# A minibinder for RNA polymerase subunit sigma-70

Target sequence: MQQVELDMLVIRAQQGDEPALLLLFEHYQPALLQFAYRLLGEHSAAQDAVQNAWLKTLKNLRALHNPAVFKSWIYRALRWSATDLLRQLHIQQQRSSELAVDEVESENSVAHDSLTAALKGLPEDEYLAVYLFYFTQLSLVEIALVQEVPVGTVKTRLFRAKAKLKVTLENDHEY

Starting binder sequence: MSDDDDDEEDRAETEMYFELFKEALRPLMRRLRRSGDDDDDDDEDDPEFQAQLDRLRRIMRRMNPRMRRREARRRRRRRR

Modelled complex:
């Protein structure tokens, strides 16, 4: 779907057009769920984060003066909701693990390919920048809005991530 | 991995949830349009508004696995 078509759907949804909002939901939902799974590692929490992001977006939809930034808005709302849920899971895990001390949630999942494993080895901010740029196709400006940093910081994150991925994949030699 | 009958039933259920989604949105979007004034804070404490939000949450949750299967089928068609 073209960006112009998405912008028109945002305008229609701002005017109360439920079919337009359904089309936006259909377009974004698979990518939002995948992104949330990458942040939270758990299906139910990912669904909760995405639901909360949609509800916040719906409540503020008429305040969006520029429909072209809708994508940044919903991904930023999702990042915040995921951060909140991750903190809640740590609190619940701490209360439960007062019976079982300090379970570190580190499973080195063997990825299908070496690229997926290399991506999971990145620092979170670099991983998110790479994910948003290559898998969700956000622009540098949009990623800067999502990560709440200057565009120059996004460029640095992508540069550092690419350099680390190059080293990791060359050392793997699993070709 | 499902046969054609399973795909047809999944499409029918997906269309049903699309209609439920639009129906659940209608009162919410009407309310949010009317509350464009300074009264937005009162919506957070309104039990009926919270119930409308919870209904939409439940419908979205039911739609999620259908969205994932629909996307997987689209990717297989593009590989051909």
């Amino acid at each position: 779907m073209q960006q112009v078509e998405l912008d028109m759907l945002v305008i229609r949804a701002q005017q109360g057009d439920e079919p337009a909002l359904l089309l936006l939901f259909e377009h974004y939902q698979p990518a939002l769920l995948q992104f949330a799974y990458r942040l939270l590692g758990e299906h139910s929490a990912a669904q909760d984060a995405v639901q909360n992001a949609w509800l916040k977006t719906l409540k503020n939809l008429r305040a969006l003066h520029n429909p072209a930034v809708f994508k940044s808005w919903i991904y930023r709302a999702l990042r915040w909701s995921a951060t909140d849920l991750l903190r809640q899971l740590h609190i619940q895990q701490q209360r439960s693990s007062e019976l079982a001390v300090d379970e570190v949630e580190s499973e080195n999942s063997v990825a299908h390919d070496s690229l997926t494993a290399a991506l999971k080895g990145l620092p979170e901010d670099e991983y998110l920048a790479v994910y948003l740029f290559y898998f969700t196709q956000l622009s540098l400006v949009e990623i800067a809005l999502v990560q709440e940093v200057p565009v120059g910081t996004v460029k640095t994150r992508l540069f550092r991530a690419k350099a680390k991925l190059k080293v990791t994949l060359e050392n793997d030699h699993e070709y | 991995m499902s046969d054609d009958d399973d795909d047809e039933e999944d499409r029918a259920e997906t269309e049903m949830y699309f209609e439920l989604f639009k129906e659940a949105l209608r009162p919410l979007m009407r309310r949010l349009r009317r509350s464009g004034d300074d009264d937005d804070d009162d919506d957070e404490d309104d039990p009926e508004f919270q119930a409308q939000l919870d209904r939409l949450r439940r419908i979205m949750r039911r739609m999620n696995p259908r969205m994932r299967r629909r996307e997987a089928r689209r990717r297989r068609r593009r590989r051909r």

The target is the RNA polymerase subunit sigma-70 of Paraglaciecola, or possibly one domain of it. Its largely helical site mixes nonpolar residues (L21, L22, F25, W54, L55, L58) with acidic ones (E18, E26, D48) and basic ones (K59, R62). The 80-residue binder meets this surface mainly through its helices 1 and 3.

All structures and binding outcomes here are computed rather than measured. Each step mutates the current lead, meaning the best binder so far.

## Helices 1 and 3 along the site

Step 1. Are F to L at position 18 and R to F at position 57, made together, worth keeping for binding?

Result: No, predicted binding declines. In helix 1, binder L18 touches target L22 and E26 as phenylalanine does. In helix 3, binder F57 rests against target Q51 but gives up the arginine's backbone hydrogen bond to it and the contact with target L55. Binder R61 gains a hydrogen bond to target Q51, while binder M29 loses touch with target E18. Either mutation could be responsible, and the starting design stays.

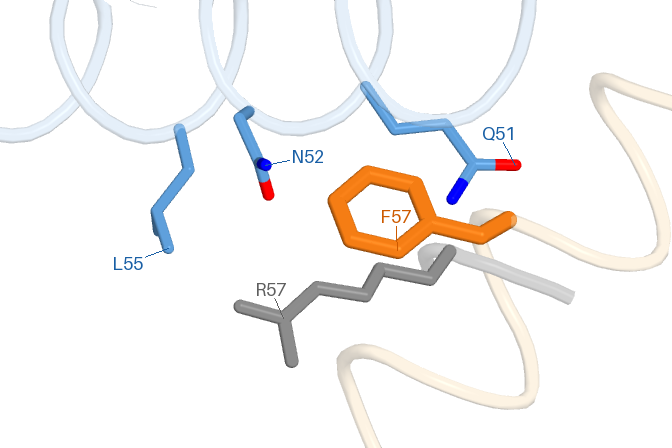
R to F at binder position 57, with the old side chain gray, the new one orange, and target Q51, N52 and L55 blue. In every panel, a dashed line is a polar contact in that particular model; some don't hold up in repeat predictions, and the text doesn't count them.

Step 2. With F to R at position 18, is the variant expected to retain less affinity than the current lead?

Result: No, it is predicted to hold more, and it becomes the current lead. Binder R18 keeps the contacts with target L22 and E26 and adds a salt bridge to E26, while binder R70 loses its own bridge to that residue. Arginine probably suits this spot because its carbon chain can lie against the leucine while its charged tip reaches the glutamate.

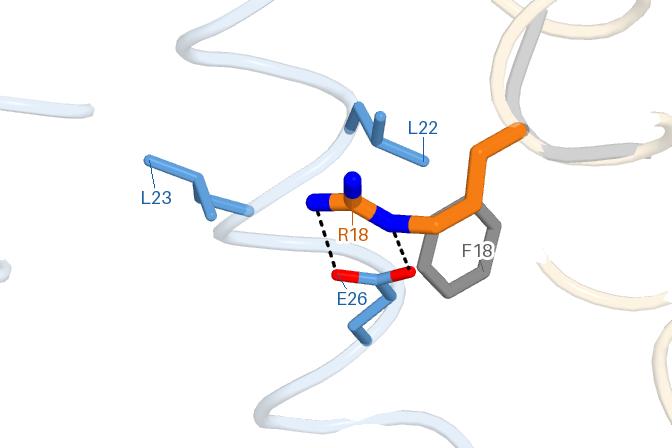
F to R at binder position 18, beside target L22, L23 and E26.

Step 3. Which word fits predicted binding after S to A at position 2: stronger or weaker?

Result: Neither; it is about equal. At this end of helix 1, neither side chain makes lasting contact with the target, so removing the hydroxyl probably matters little. The current lead stands.

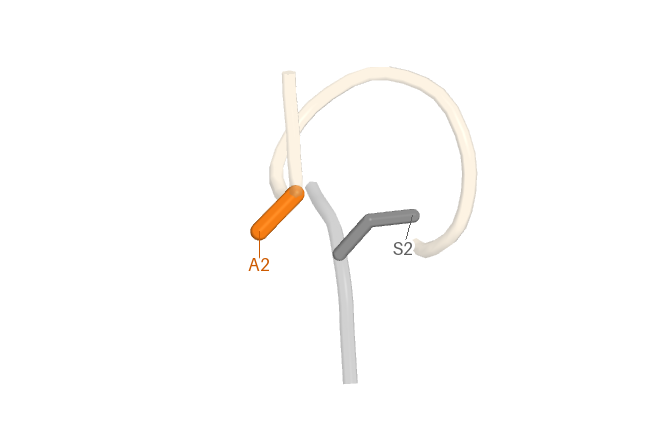
S to A at binder position 2, with no target residue near enough to draw.

## The target surface from A13 to L22

Step 4. Does K to W at position 22 make a stronger binder?

Result: No, it is predicted to be far weaker and is dropped. Binder K22 lies against target E18, P19 and L22. The tryptophan variant cannot be placed reliably on the target, so its contacts are unknown. A broad, rigid ring may not fit where a slender, flexible chain does.

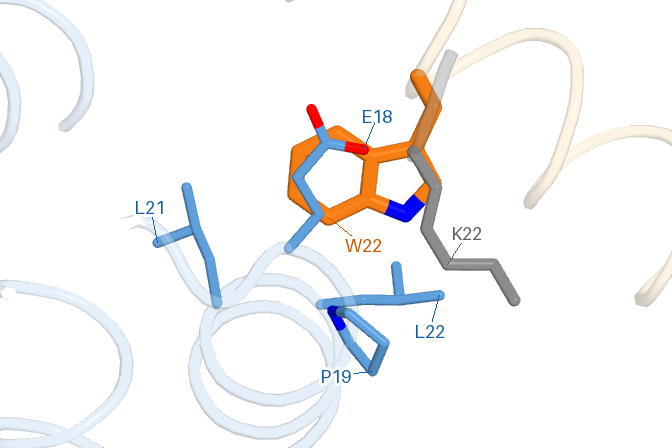
K to W at binder position 22, near target E18, P19, L21 and L22.

Step 5. For binding, is M to D at position 29 an improvement or a regression?

Result: A large predicted regression, so methionine stays. Binder M29 nestles among target A13, G16, D17, E18 and L21, whereas the variant has no dependable bound arrangement. Aspartate probably sacrifices nonpolar packing while bringing a negative charge close to target D17 and E18.

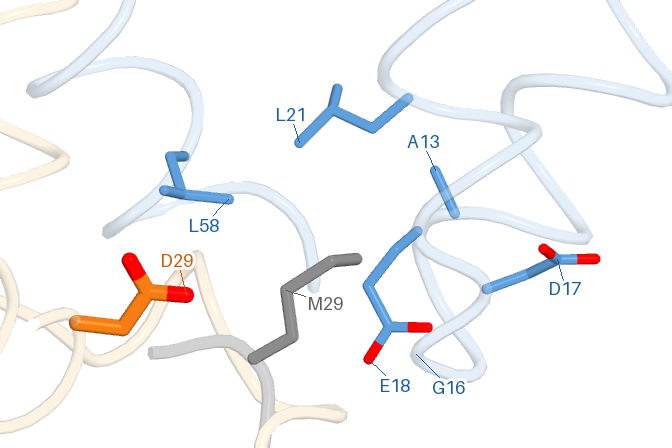
M to D at binder position 29, overlaid on the earlier pose with target A13, G16, D17, E18, L21 and L58.

## The helical face of the target

Step 6. Would adopting R to L at position 57 and R to L at position 68 improve binding?

Result: No, the predicted change is a lateral one, and both arginines stay. Binder L57 keeps the contact with target Q51 and adds L55. Binder R68 only grazes target L33, while leucine settles against P30 and L33, and binder R75 gains a hydrogen bond to target Q34. Losses may offset these gains: binder M60 parts from target Q51 and L55, and binder M29 from target D17.

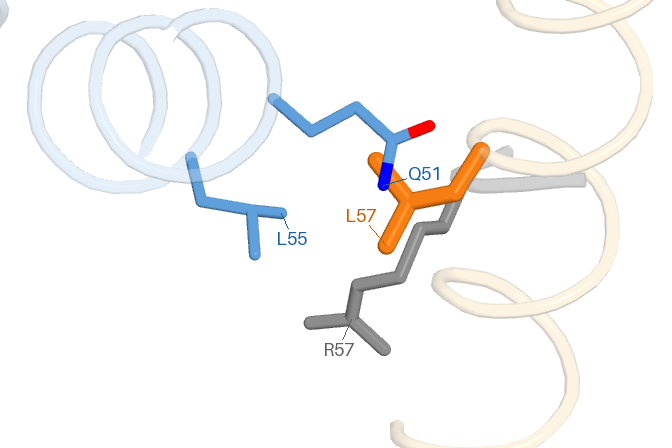
R to L at binder position 57, beside target Q51 and L55.

Step 7. If F to L at position 21 and R to S at position 57 are adopted, are they worth keeping?

Result: No, predicted binding declines sharply. In the current lead, binder F21 covers target L22 and F25, and binder R57 touches target Q51. The variant's position on the target is uncertain. Both mutations shrink a side chain and may leave the surface poorly covered, but their effects cannot be separated.

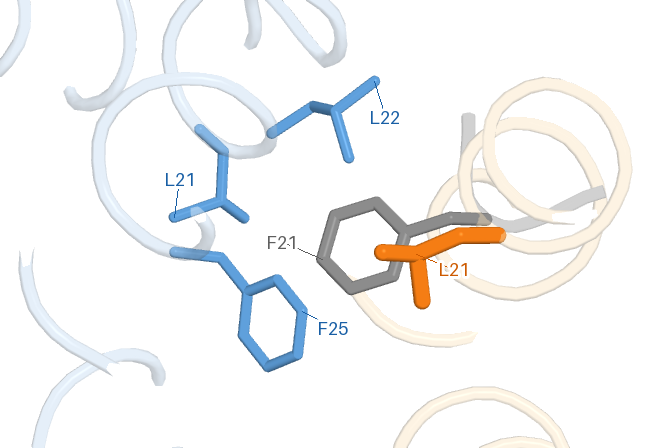
F to L at binder position 21, near target L21, L22 and F25.

Step 8. With R to K at position 18 and L to F at position 25, does the variant retain less affinity than the current lead?

Result: Yes, it is predicted to retain far less and is set aside. Binder K18 keeps the contact with target L22 and the salt bridge to E26, but no longer packs against that glutamate. Binder F25 touches target E18 and L21 as leucine does. Binder F21 gains target L21, while binder M29 loses target A13, D17 and E18. The larger ring may displace the methionine, although the lysine could also contribute.

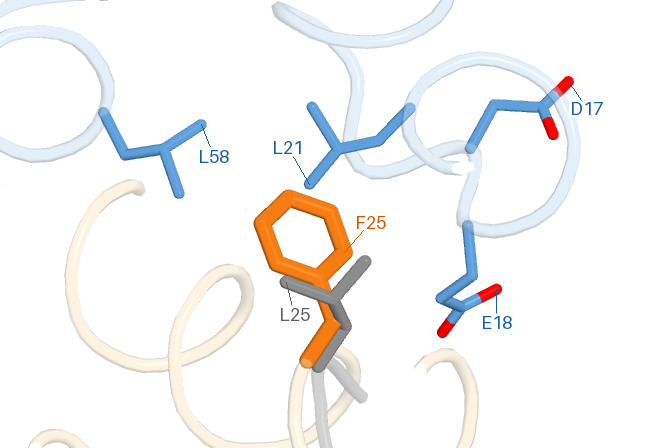
L to F at binder position 25, among target D17, E18, L21 and L58.

## Around the target's G16 loop and R62

Step 9. Stronger or weaker: which describes binding after R to T at position 33?

Result: Neither; predicted binding is about equal, and the current lead stays. Binder T33 loses the arginine's hydrogen bond to the backbone of target Q15, but keeps a backbone hydrogen bond to target R62 and adds packing against it. The exchange appears roughly even.

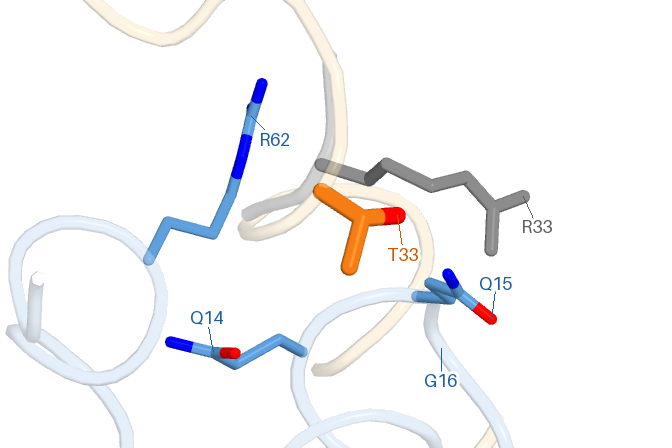
R to T at binder position 33, near target Q14, Q15, G16 and R62.

Step 10. Is the variant with R to N at position 18 and L to I at position 32 a stronger binder?

Result: No, it is predicted to be much weaker and is not kept. Binder N18 still touches target L22, but offers target E26 a hydrogen bond in place of packing and a salt bridge. Binder I32 retains target L58 and K59. The binder shifts: its L56 gains target L55, its R33 loses the bond to target Q15, and its M67 leaves target F25 and E26. The lost charge, isoleucine's branching near the backbone, or both may be responsible.

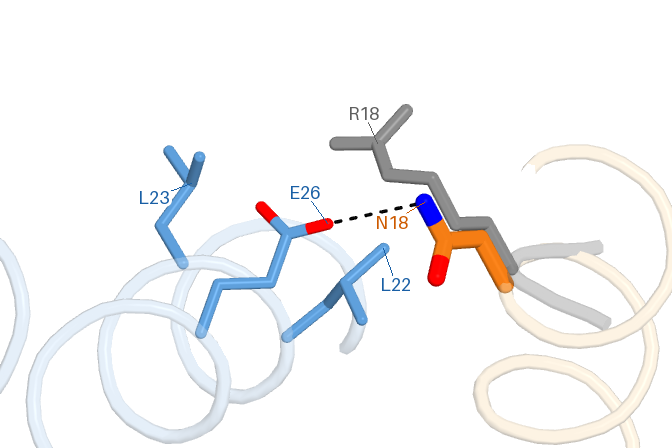
R to N at binder position 18, beside target L22, L23 and E26.

Step 11. Are M to H at position 29 and R to Q at position 61 together an improvement or a regression?

Result: A severe regression in predicted binding, so neither is retained. In the current lead, binder M29 fills the patch around target A13 and L21. Binder R61 hydrogen-bonds to target S44, lies against Q47 and forms a salt bridge with D48. No trustworthy model of the new complex emerges. A polar ring at position 29 and a missing charge at position 61 are both plausible costs.

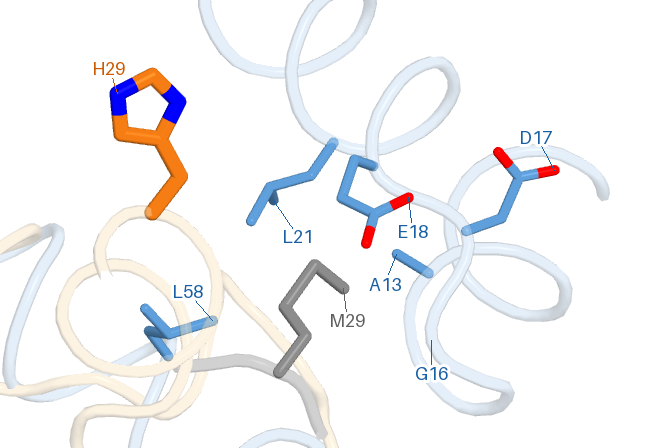
M to H at binder position 29, overlaid on the earlier pose with target A13, G16, D17, E18, L21 and L58.

## Target E18, the P30 region and the rim

Step 12. Would swapping the current lead for a variant with R to K at position 26 and M to I at position 67 improve binding?

Result: Yes, an improvement is predicted, and both mutations join R18 in the current lead. Binder K26 still touches target E18 but lacks the arginine's salt bridge. Binder I67 meets target F25, E26, Q29 and P30, just as methionine does, and binder M29 loses target D17. These contacts do not explain the gain. The less flexible isoleucine may fit more snugly, but neither mutation is tested alone.

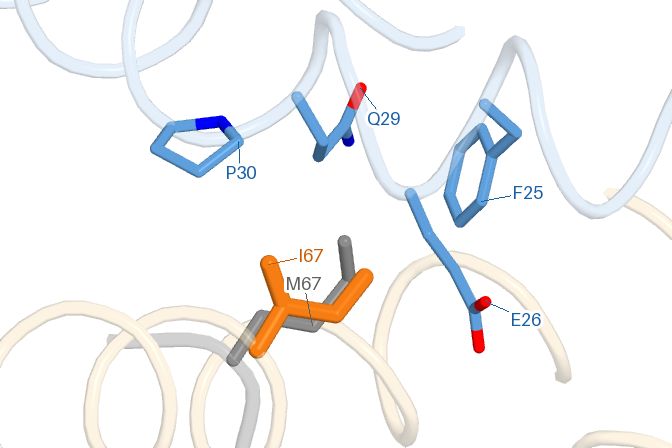
M to I at binder position 67, against target F25, E26, Q29 and P30.

Step 13. Would L to V at position 28 and D to V at position 40 be worth keeping?

Result: Not especially; predicted binding barely changes, and neither is kept. Binder V28 loses the leucine's faint contact with target L58. In helix 2, binder V40 reaches target K59, whereas aspartate has no lasting partner. Binder F49 loses target K59, and binder L32 loses its backbone hydrogen bond to target R62, so gains and losses may cancel.

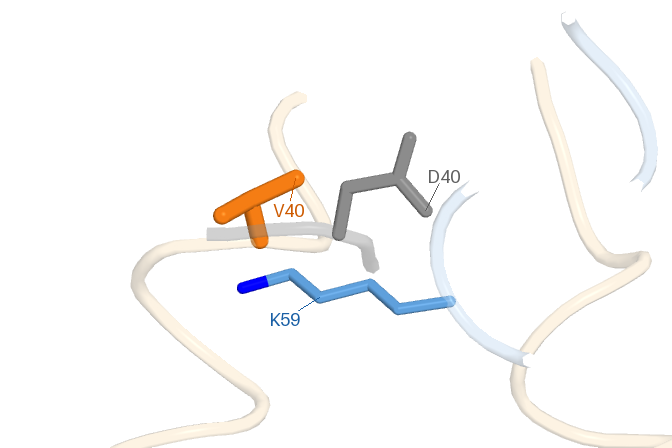
D to V at binder position 40, beside target K59.

Step 14. Does R to A at position 68 leave less affinity than the current lead has?

Result: No, predicted affinity is about the same, and the current lead stands. Binder R68 only brushes target L33, and alanine makes no persistent contact. Elsewhere, binder R33 gains packing against target R62. Together with step 6, this suggests that position 68 contributes little.

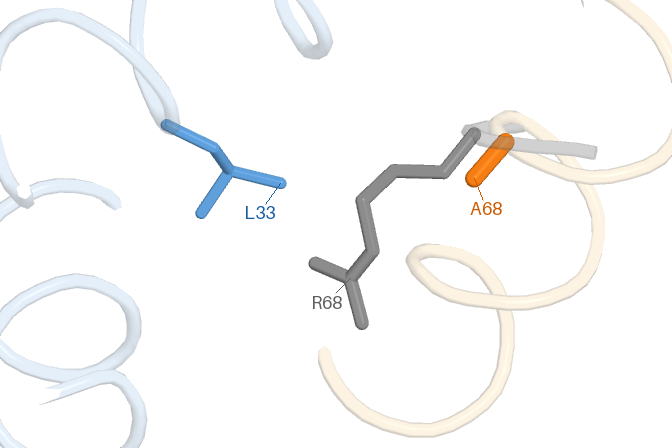
R to A at binder position 68, near target L33.

Step 15. After D to E at position 6 and K to L at position 22, is binding stronger or weaker?

Result: Neither; the prediction is about equal, so the current lead is unchanged. Neither acid at binder position 6 engages the target consistently. Binder L22 touches target E18, P19 and L22 as lysine does. Set beside step 4, this suggests that size and shape matter more here than charge.

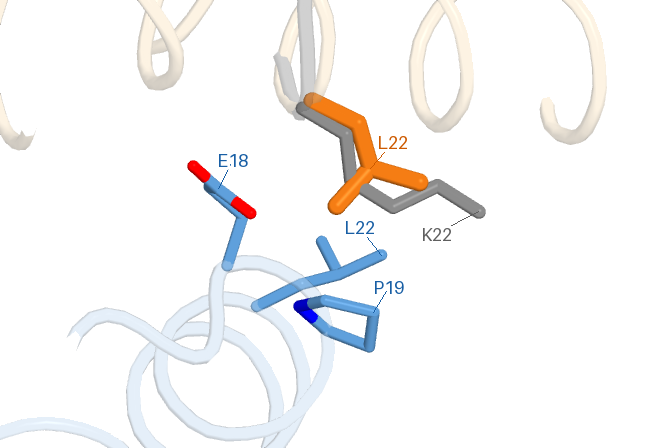
K to L at binder position 22, against target E18, P19 and L22.

## The whole interface

The best design comes from step 12 and is predicted to bind far better than the start, with a confidently modelled interface. It carries F to R at position 18, R to K at position 26 and M to I at position 67.

Final binder sequence: MSDDDDDEEDRAETEMYRELFKEALKPLMRRLRRSGDDDDDDDEDDPEFQAQLDRLRRIMRRMNPRIRRREARRRRRRRR

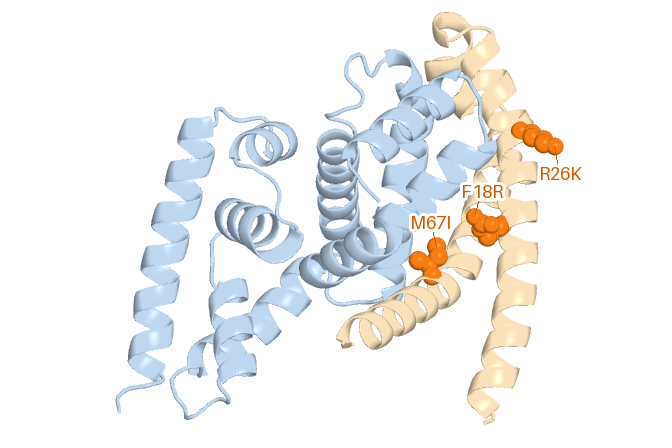
The final complex, with the target pale blue, the binder pale orange, and side chains that differ from the start as orange spheres.

On binder helix 1, the predictions favor arginine at position 18, spanning target L22 and E26; this is the only gain traced to a single mutation. They also favor keeping the nonpolar row of binder F21, L25, M29 and L32. The evidence is most direct for M29, since the others change only alongside a second mutation. Position 22 accepts lysine or leucine.

On binder helix 3, the favored design sets nonpolar M60 against target F25, W54 and L55, positive R61 against target D48, and polar N64 against target Q29 and Q47, though none is tested alone. Isoleucine at binder position 67 is favored in combination with lysine at position 26. The changes tried at binder positions 2, 6, 28, 33, 40 and 68 offer little.

The predictions argue against tryptophan at binder position 22 and aspartate at position 29. With less certainty about the cause, they also discourage replacing binder R18 or R61, shrinking its F21 or enlarging its L25. Overall, they favor closely fitted nonpolar side chains over the target's hydrophobic surface, with long, positive ones reaching target E26 and D48.